The target is a response regulatory domain-containing protein from Bdellovibrio.

Target sequence: MDTSLALENQITSAVLSNMMLDTEPYRFLIVEDDMGQWPLWENIIRSAFPNAHIDWETSEAGAEALLRHSFHTEKPYDLVISDVFLDGEDTGIDLWSRYGEVSDHFVFVSSMSLSNFDALVHSARNTTDNLPFYLQKPLQVQKCKEIIQALL

Starting minibinder sequence: QSLEAIRATRKVIRYLTKIERLITAFVSVSESSDDDDDDDDDDDDDDDYEEFGDSSDSNEEVALLILENILRYFKWIIEEIKKLIEELQ

Predicted complex (target, then binder):
């Protein structure tokens, strides 16, 4: 009985399973003008998806450039998380209305009530069918983690 | 036209797919709350004042957020169906 061969077969099978089942890491874009919040988002995302690819922006214009790049390179973001109000003239709603179809999921974070947020989204929705999920501040790590895992 | 009907149908399917994922998440979060109910003896939460009981309140808040978003998606589906019905006239 060749235990060395059996062990090598087990290791080979495990490696092949990882290669065959292993998909590219989830790709996140975080659009948040308060950079003090970036470590919070990294903690949330990494606790659920340790290998995640995370890109960061503070403005609609910066996020727009990354979304255009993701479209041209055919590496779309799996989840965009955005504040409603950002640095610069344009909002996260403007980003979503223009580029909502470039990513599978949009999540908005804001202090507004859900009804006020929904009214704002409804007024802009004719440009995209990718309805966003809403998270009302204050944020809690476990809540955000569970939501992100549920959306993906 | 038939293109408009196809587009409306794809929107409804996309929204229903998102709802399915949210329902799964809602059930998962609600089952965690049920486990908390199983533990009246889990007055340990009272003993764990330092943790401020956020985990129980947190689960209920997540479930409500998920449910509210599910209801938003149903409202959008209804609007698409109304548009489709109007186009059939």
């Amino acid at each position: 009985m060749d235990t060395s061969l059996a062990l090598e077969n087990q290791i080979t099978s495990a490696v092949l399973s990882n290669m065959m089942l292993d998909t590219e890491p989830y790709r996140f874009l975080i659009v948040e003008d308060d950079m003090g919040q970036w470590p919070l988002w990294e903690n949330i995302i990494r606790s659920a998806f340790p290998n995640a690819h995370i890109d960061w922006e503070t403005s609609e214009a910066g996020a727009e450039a990354l979304l255009r790049h993701s479209f041209h390179t055919e590496k779309p973001y799996d989840l965009v998380i955005s504040d409603v109000f950002l640095d610069g003239e344009d909002t996260g709603i403007d980003l979503w209305s223009r580029y909502g179809e470039v990513s599978d999921h949009f999540v908005f974070v804001s202090s507004m009530s859900l009804s006020n947020f929904d009214a704002l989204v409804h007024s802009a929705r004719n440009t995209t069918d990718n309805l966003p999920f809403y998270l009302q501040k204050p944020l809690q790590v476990q809540k955000c983690k569970e939501i992100i895992q549920a959306l993906l | 036209q038939s293109l408009e009907a196809i587009r409306a149908t794809r929107k409804v399917i996309r929204y229903l797919t998102k709802i399915e994922r949210l329902i799964t998440a809602f059930v998962s979060v609600s089952e965690s709350s049920d486990d908390d109910d199983d533990d009246d003896d889990d007055d340990d939460d009272d003993d764990d004042y330092e943790e401020f009981g956020d985990s129980s309140d947190s689960n209920e808040e997540v479930a409500l957020l998920i449910l509210e978003n599910i209801l938003r998606y149903f409202k959008w589906i209804i609007e698409e169906i109304k548009k489709l019905i109007e186009e059939l006239q």

All structures and outcomes here are computed by a prediction model, and real binding may differ.

## Mutant 1

What happens when the binder takes R to H at position 21, in its first helix, and R to E at position 72, in its second?

Result: Predicted binding is improved, and this mutant becomes the current lead. H21 keeps a hydrogen bond to the backbone of target L151 but loses one to target H105. E72 still touches target L114, but trades a salt bridge with target D118 for a like-charge pairing and loses a hydrogen bond to the target backbone. New packing by binder K18, V62 and L65 may compensate, though neither edit can be credited alone.

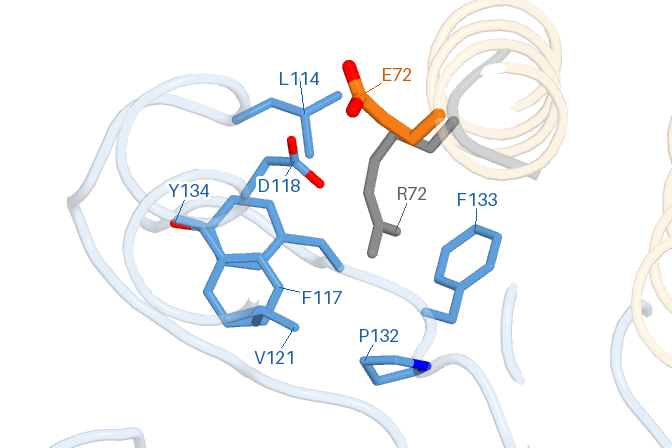
R to E at position 72 near target L114, D118 and P132, with the old side chain gray, the new one orange and target residues blue. Only one of the repeated predictions is pictured each time, with dashes for its possible hydrogen bonds; a bond that most other predictions lack is treated as absent in the text.

## Mutant 2

How does the second helix respond to L to F at position 65 and N to Q at position 69?

Result: Computed binding goes down sharply. Binder L65 packs against target F133, L135 and I147, while N69 hydrogen-bonds to the backbone of target Y134. The mutant adopts a different pose, with F65 against target L114 and D118, and Q69 at target L131 and P132. One or both larger side chains may not fit the original arrangement.

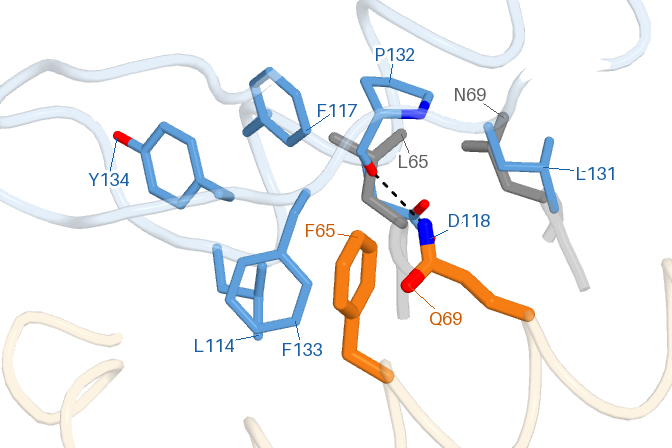
L to F at position 65 and N to Q at position 69, with the binders superimposed, near target L114, D118 and F133.

## Mutant 3

What does R to M at position 14 do in the first helix?

Result: Predicted affinity is much lower, with no reliable placement of the binder. Its R14 forms a salt bridge with target E101 and lies against target D129 and N130. Methionine is long but uncharged, which probably suits this acidic patch poorly.

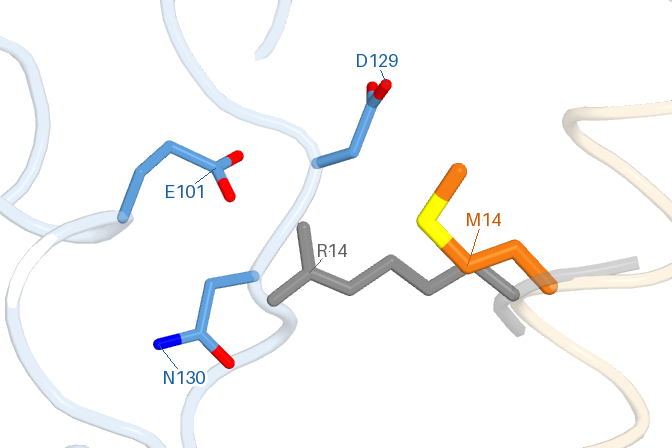
R to M at position 14 near target E101, D129 and N130.

## Mutant 4

What follows from N to Q at position 69 together with E to K at position 72?

Result: The modelled interaction gets weaker. Binder K72 gains a salt bridge with target D118, but Q69 moves its hydrogen bonding from the target backbone at Y134 to L131 and P132. Binder Y15 and K18 also lose contact with target L131. These shifts may outweigh the attractive charge pair.

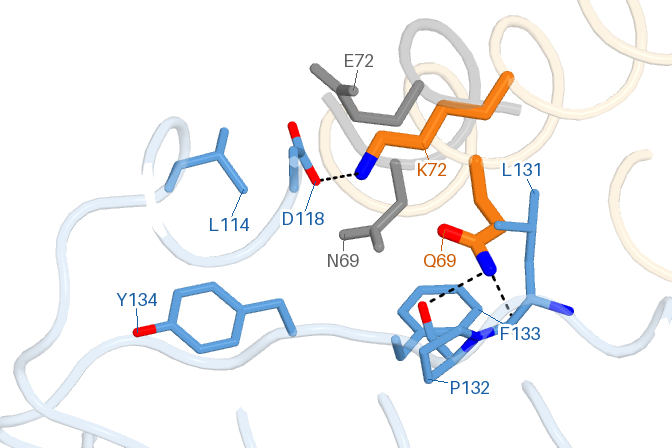
N to Q at position 69 and E to K at position 72 near target D118, P132 and Y134.

## Mutant 5

How does V to N at position 62, in the second helix, fare?

Result: Predicted binding is greatly reduced, and the pose becomes uncertain. Binder V62 rests against target K143, E146 and I147. A polar amide is probably a poor partner for the hydrocarbon surface of that isoleucine.

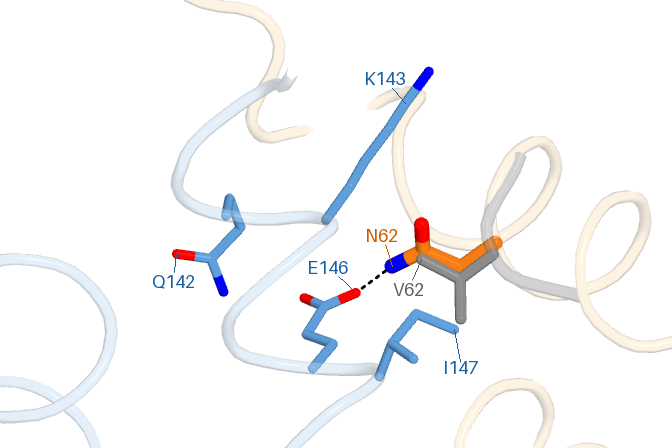
V to N at position 62 near target K143, E146 and I147.

## Mutant 6

What is the effect of H to Y at position 21 with Y to F at position 73?

Result: The pair is expected to hurt badly, leaving no dependable pose. Binder H21 hydrogen-bonds to the backbone of target L151, and Y73, in the second helix, to that of target L131 and P132. F73 lacks the hydroxyl for those bonds, while Y21 adds bulk. Either could be responsible.

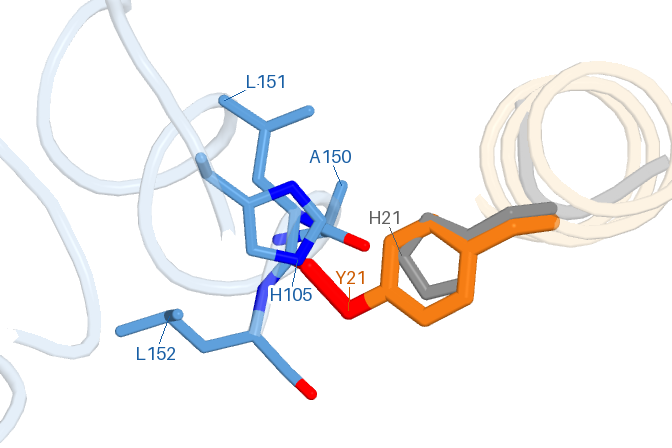
H to Y at position 21 near target H105, A150 and L151.

## Mutant 7

What about N to D at position 69?

Result: Computed binding goes down steeply, and the binder has no clear placement. Its N69 packs against target F133 and hydrogen-bonds to the backbone of target Y134. Aspartate has nearly the same shape, so the likely problem is its negative charge or its inability to donate a hydrogen bond.

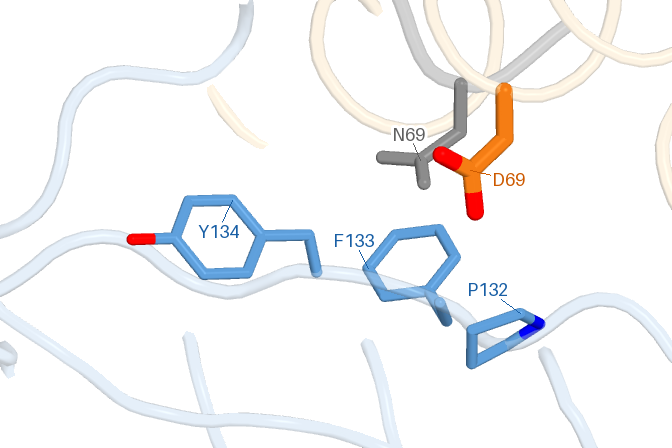
N to D at position 69 near target P132, F133 and Y134.

## Mutant 8

How does L to K at position 65 affect the complex?

Result: The modelled interaction gets far weaker, with no trustworthy pose. Binder L65 sits among hydrophobic target residues F133, L135 and I147, where burying a charged lysine would probably be costly.

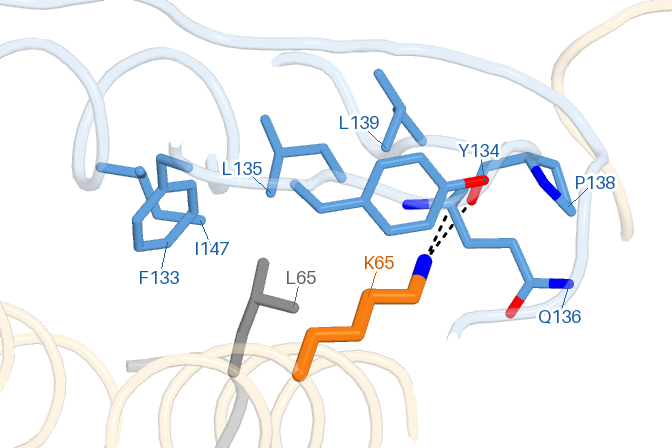
L to K at position 65 near target F133, L135 and I147.

## Mutant 9

What comes of E to L at position 61, in the second helix?

Result: Predicted affinity is much lower, and the pose is unresolved. Binder E61 only grazes target Q140 and K143. Lost attraction to that lysine may contribute, but such faint contacts hardly explain so large a drop.

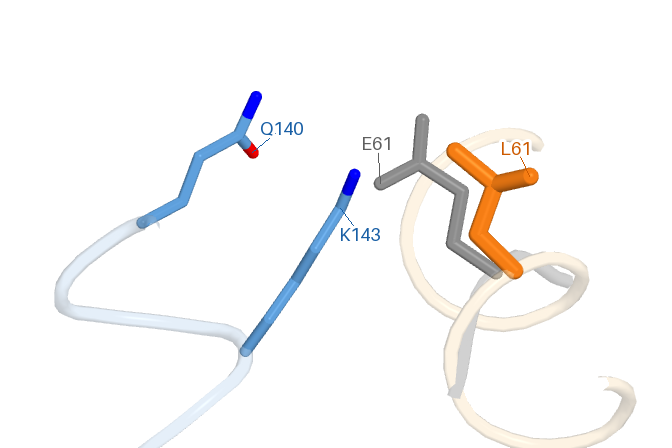
E to L at position 61 near target Q140 and K143.

## Mutant 10

What does K to E at position 82, late in the second helix, do?

Result: This edit is expected to hurt greatly, and no convincing pose emerges. It reverses a charge, but binder K82 has no consistent contact with the target, so the contacts offer no explanation.

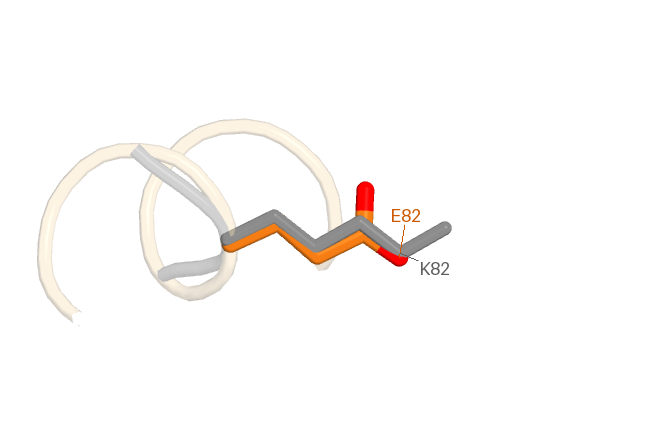
K to E at position 82, with no target residue close enough to draw.

## Mutant 11

How does the binder fare with V to A at position 62?

Result: Computed binding goes up, making this the current lead. A62 keeps contact with target I147 while giving up target K143 and E146. Binder K18 gains a hydrogen bond to the backbone of target L131, and binder H21 and S58 now touch target H105 and Q142, respectively. A smaller nonpolar side chain may let both helices settle more snugly.

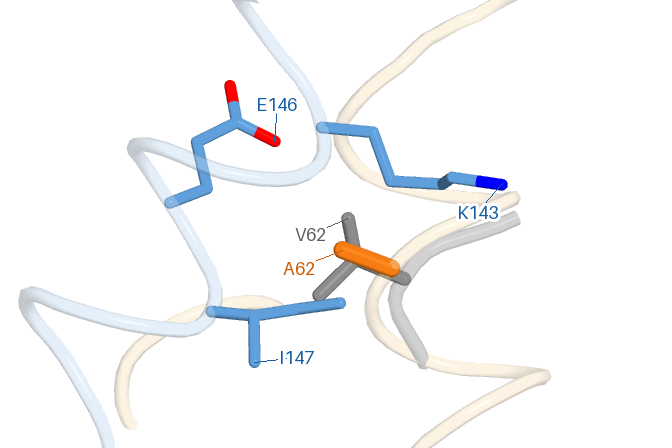
V to A at position 62 near target K143, E146 and I147.

## Mutant 12

What happens with I to W at position 66 and E to N at position 79, both in the second helix?

Result: Predicted binding is severely reduced, with no settled pose. Binder I66 packs against target F133, where tryptophan may be too large. Binder E79 hydrogen-bonds to target H122 and pairs with target R125, a salt bridge that neutral asparagine cannot make. The two effects cannot be separated.

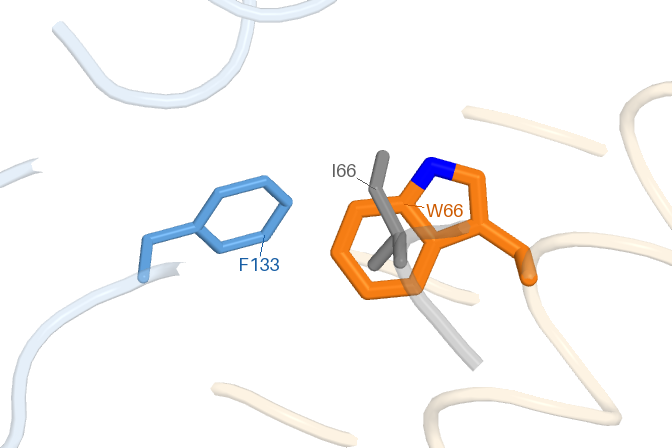
I to W at position 66, overlaid on the earlier pose, near target F133.

## Mutant 13

What is the effect of Y to W at position 15, in the first helix?

Result: Predicted affinity is lower. Binder Y15 packs against target D129 and L131. W15 keeps the L131 contact, reaches target R125 and hydrogen-bonds to the D129 backbone, but binder W76 loses contact with target H122. The larger ring may disturb the neighboring helix's packing.

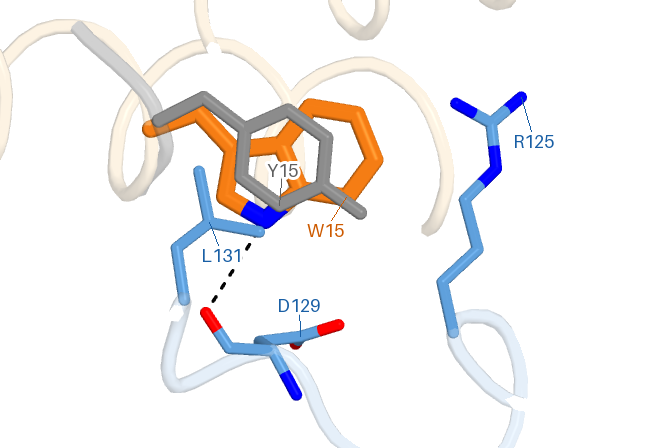
Y to W at position 15 near target R125, D129 and L131.

## Mutant 14

What follows from K to R at position 11, in the first helix?

Result: The modelled interaction gets stronger, and this mutant is now the current lead. Both side chains touch target D129 and sit near the positive charge of target R125, but R11 adds a salt bridge with D129. Arginine's broad charged tip probably reaches the carboxylate more easily.

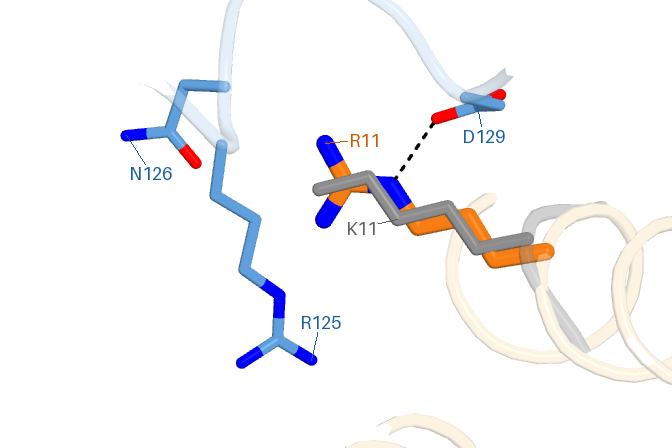
K to R at position 11 near target R125, N126 and D129.

## Mutant 15

How does E to A at position 51, in the binder's loop, fare?

Result: Predicted binding is essentially unchanged, so the edit is not kept. Neither side chain makes lasting contact with the target, which is consistent with the neutral outcome.

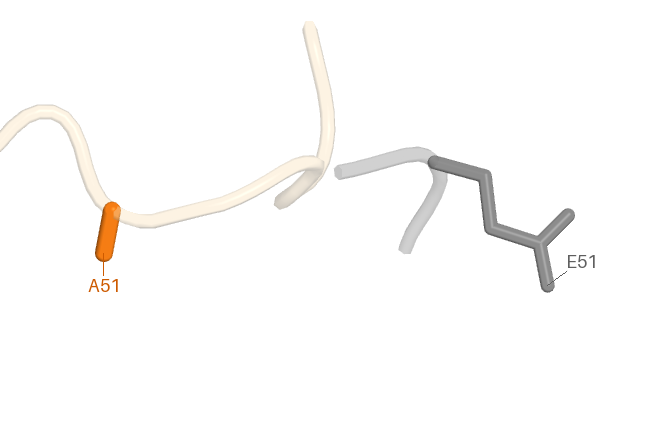
E to A at position 51, with the binders superimposed and no target residue close enough to draw.

## Mutant 16

What do S to T at position 58 and A to V at position 62 do in the second helix?

Result: Computed binding goes down. Binder T58 still touches target Q142 and K143 but loses serine's hydrogen bond to target E146. V62 regains contact with target K143 and E146, yet restoring valine undoes an earlier predicted gain. Both the added bulk and the lost bond may contribute.

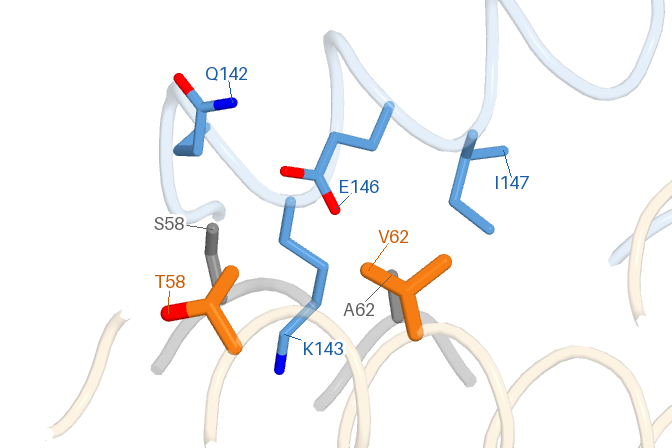
S to T at position 58 and A to V at position 62 near target Q142, K143, E146 and I147.

## Mutant 17

What comes of E to M at position 72 with K to E at position 83, in the second helix?

Result: Together they are expected to help, and both pass into the current lead. Binder M72 replaces a like-charge pairing with target D118 by packing against target L114, F117 and D118. Binder E83 makes no stable contact, but removes lysine's positive charge from beside target R125. Either relief from repulsion could matter, as could the packing. Meanwhile, binder R11 moves to target N126, and binder R14 switches its salt bridge from target E101 to D129.

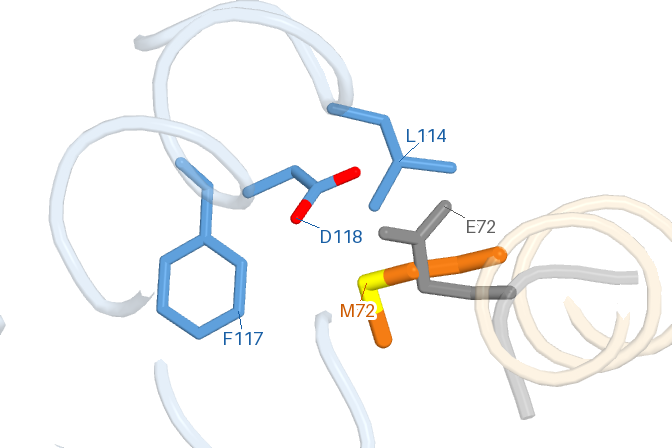
E to M at position 72 near target L114, F117 and D118.

## Mutant 18

What happens with S to Y at position 55, in the loop, and L to T at position 65?

Result: Predicted affinity is about the same, and neither edit is kept. Binder position 55 stays free of lasting target contacts. T65 retains leucine's packing against target K143 and I147, touches target F133 and adds a hydrogen bond to K143, which may offset its smaller hydrophobic surface.

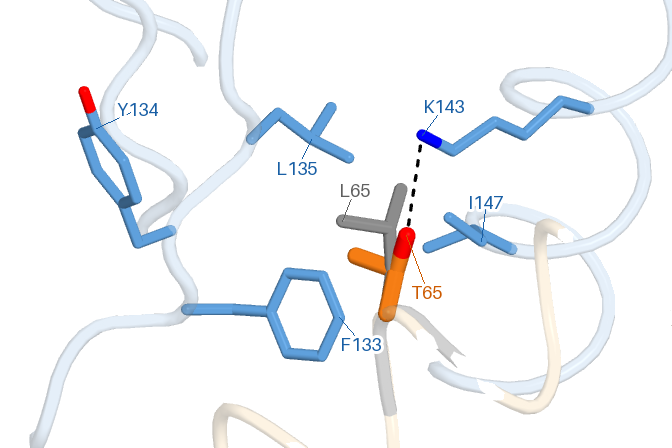
L to T at position 65 near target F133, K143 and I147.

## What the target wants

The best design overall is mutant 17, with much higher predicted affinity than the start and a confidently modelled interface. It carries K to R at position 11, R to H at position 21, V to A at position 62, R to M at position 72 and K to E at position 83.

Final sequence: QSLEAIRATRRVIRYLTKIEHLITAFVSVSESSDDDDDDDDDDDDDDDYEEFGDSSDSNEEAALLILENILMYFKWIIEEIKELIEELQ

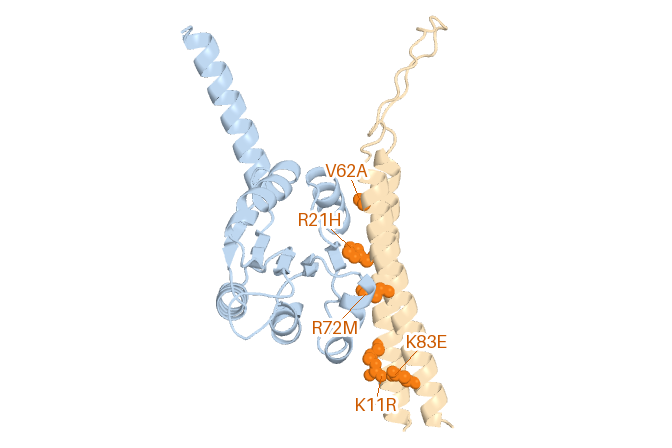
The final complex, with the target pale blue, the binder pale orange and side chains that differ from the start as orange spheres.

The predictions favor two helices covering target L131, F133 and I147. On the binder's first helix, they favor arginine at positions 11 and 14 near target N126 and D129, with Y15 and K18 against target L131. Binder H21 bonds to the target backbone at L151.

On the binder's second helix, they favor small A62 and an uncharged, moderately sized residue at position 65 against target I147, with I66 against target F133. Binder S58, N69 and Y73 supply hydrogen bonds, the last two to the target backbone. Binder M72 and W76 cover the target helix from L114 to R125, flanked by salt bridges from binder K75 to target D118 and from binder E79 and E80 to target R125.

The predictions argue against binder M14, W15, N62, K65 and D69, and against replacing E61 with leucine or K82 with glutamate, although contacts explain those last two poorly. Larger residues at binder positions 21, 58, 65, 66 and 69 also call for caution, though each loses only in combination with another edit.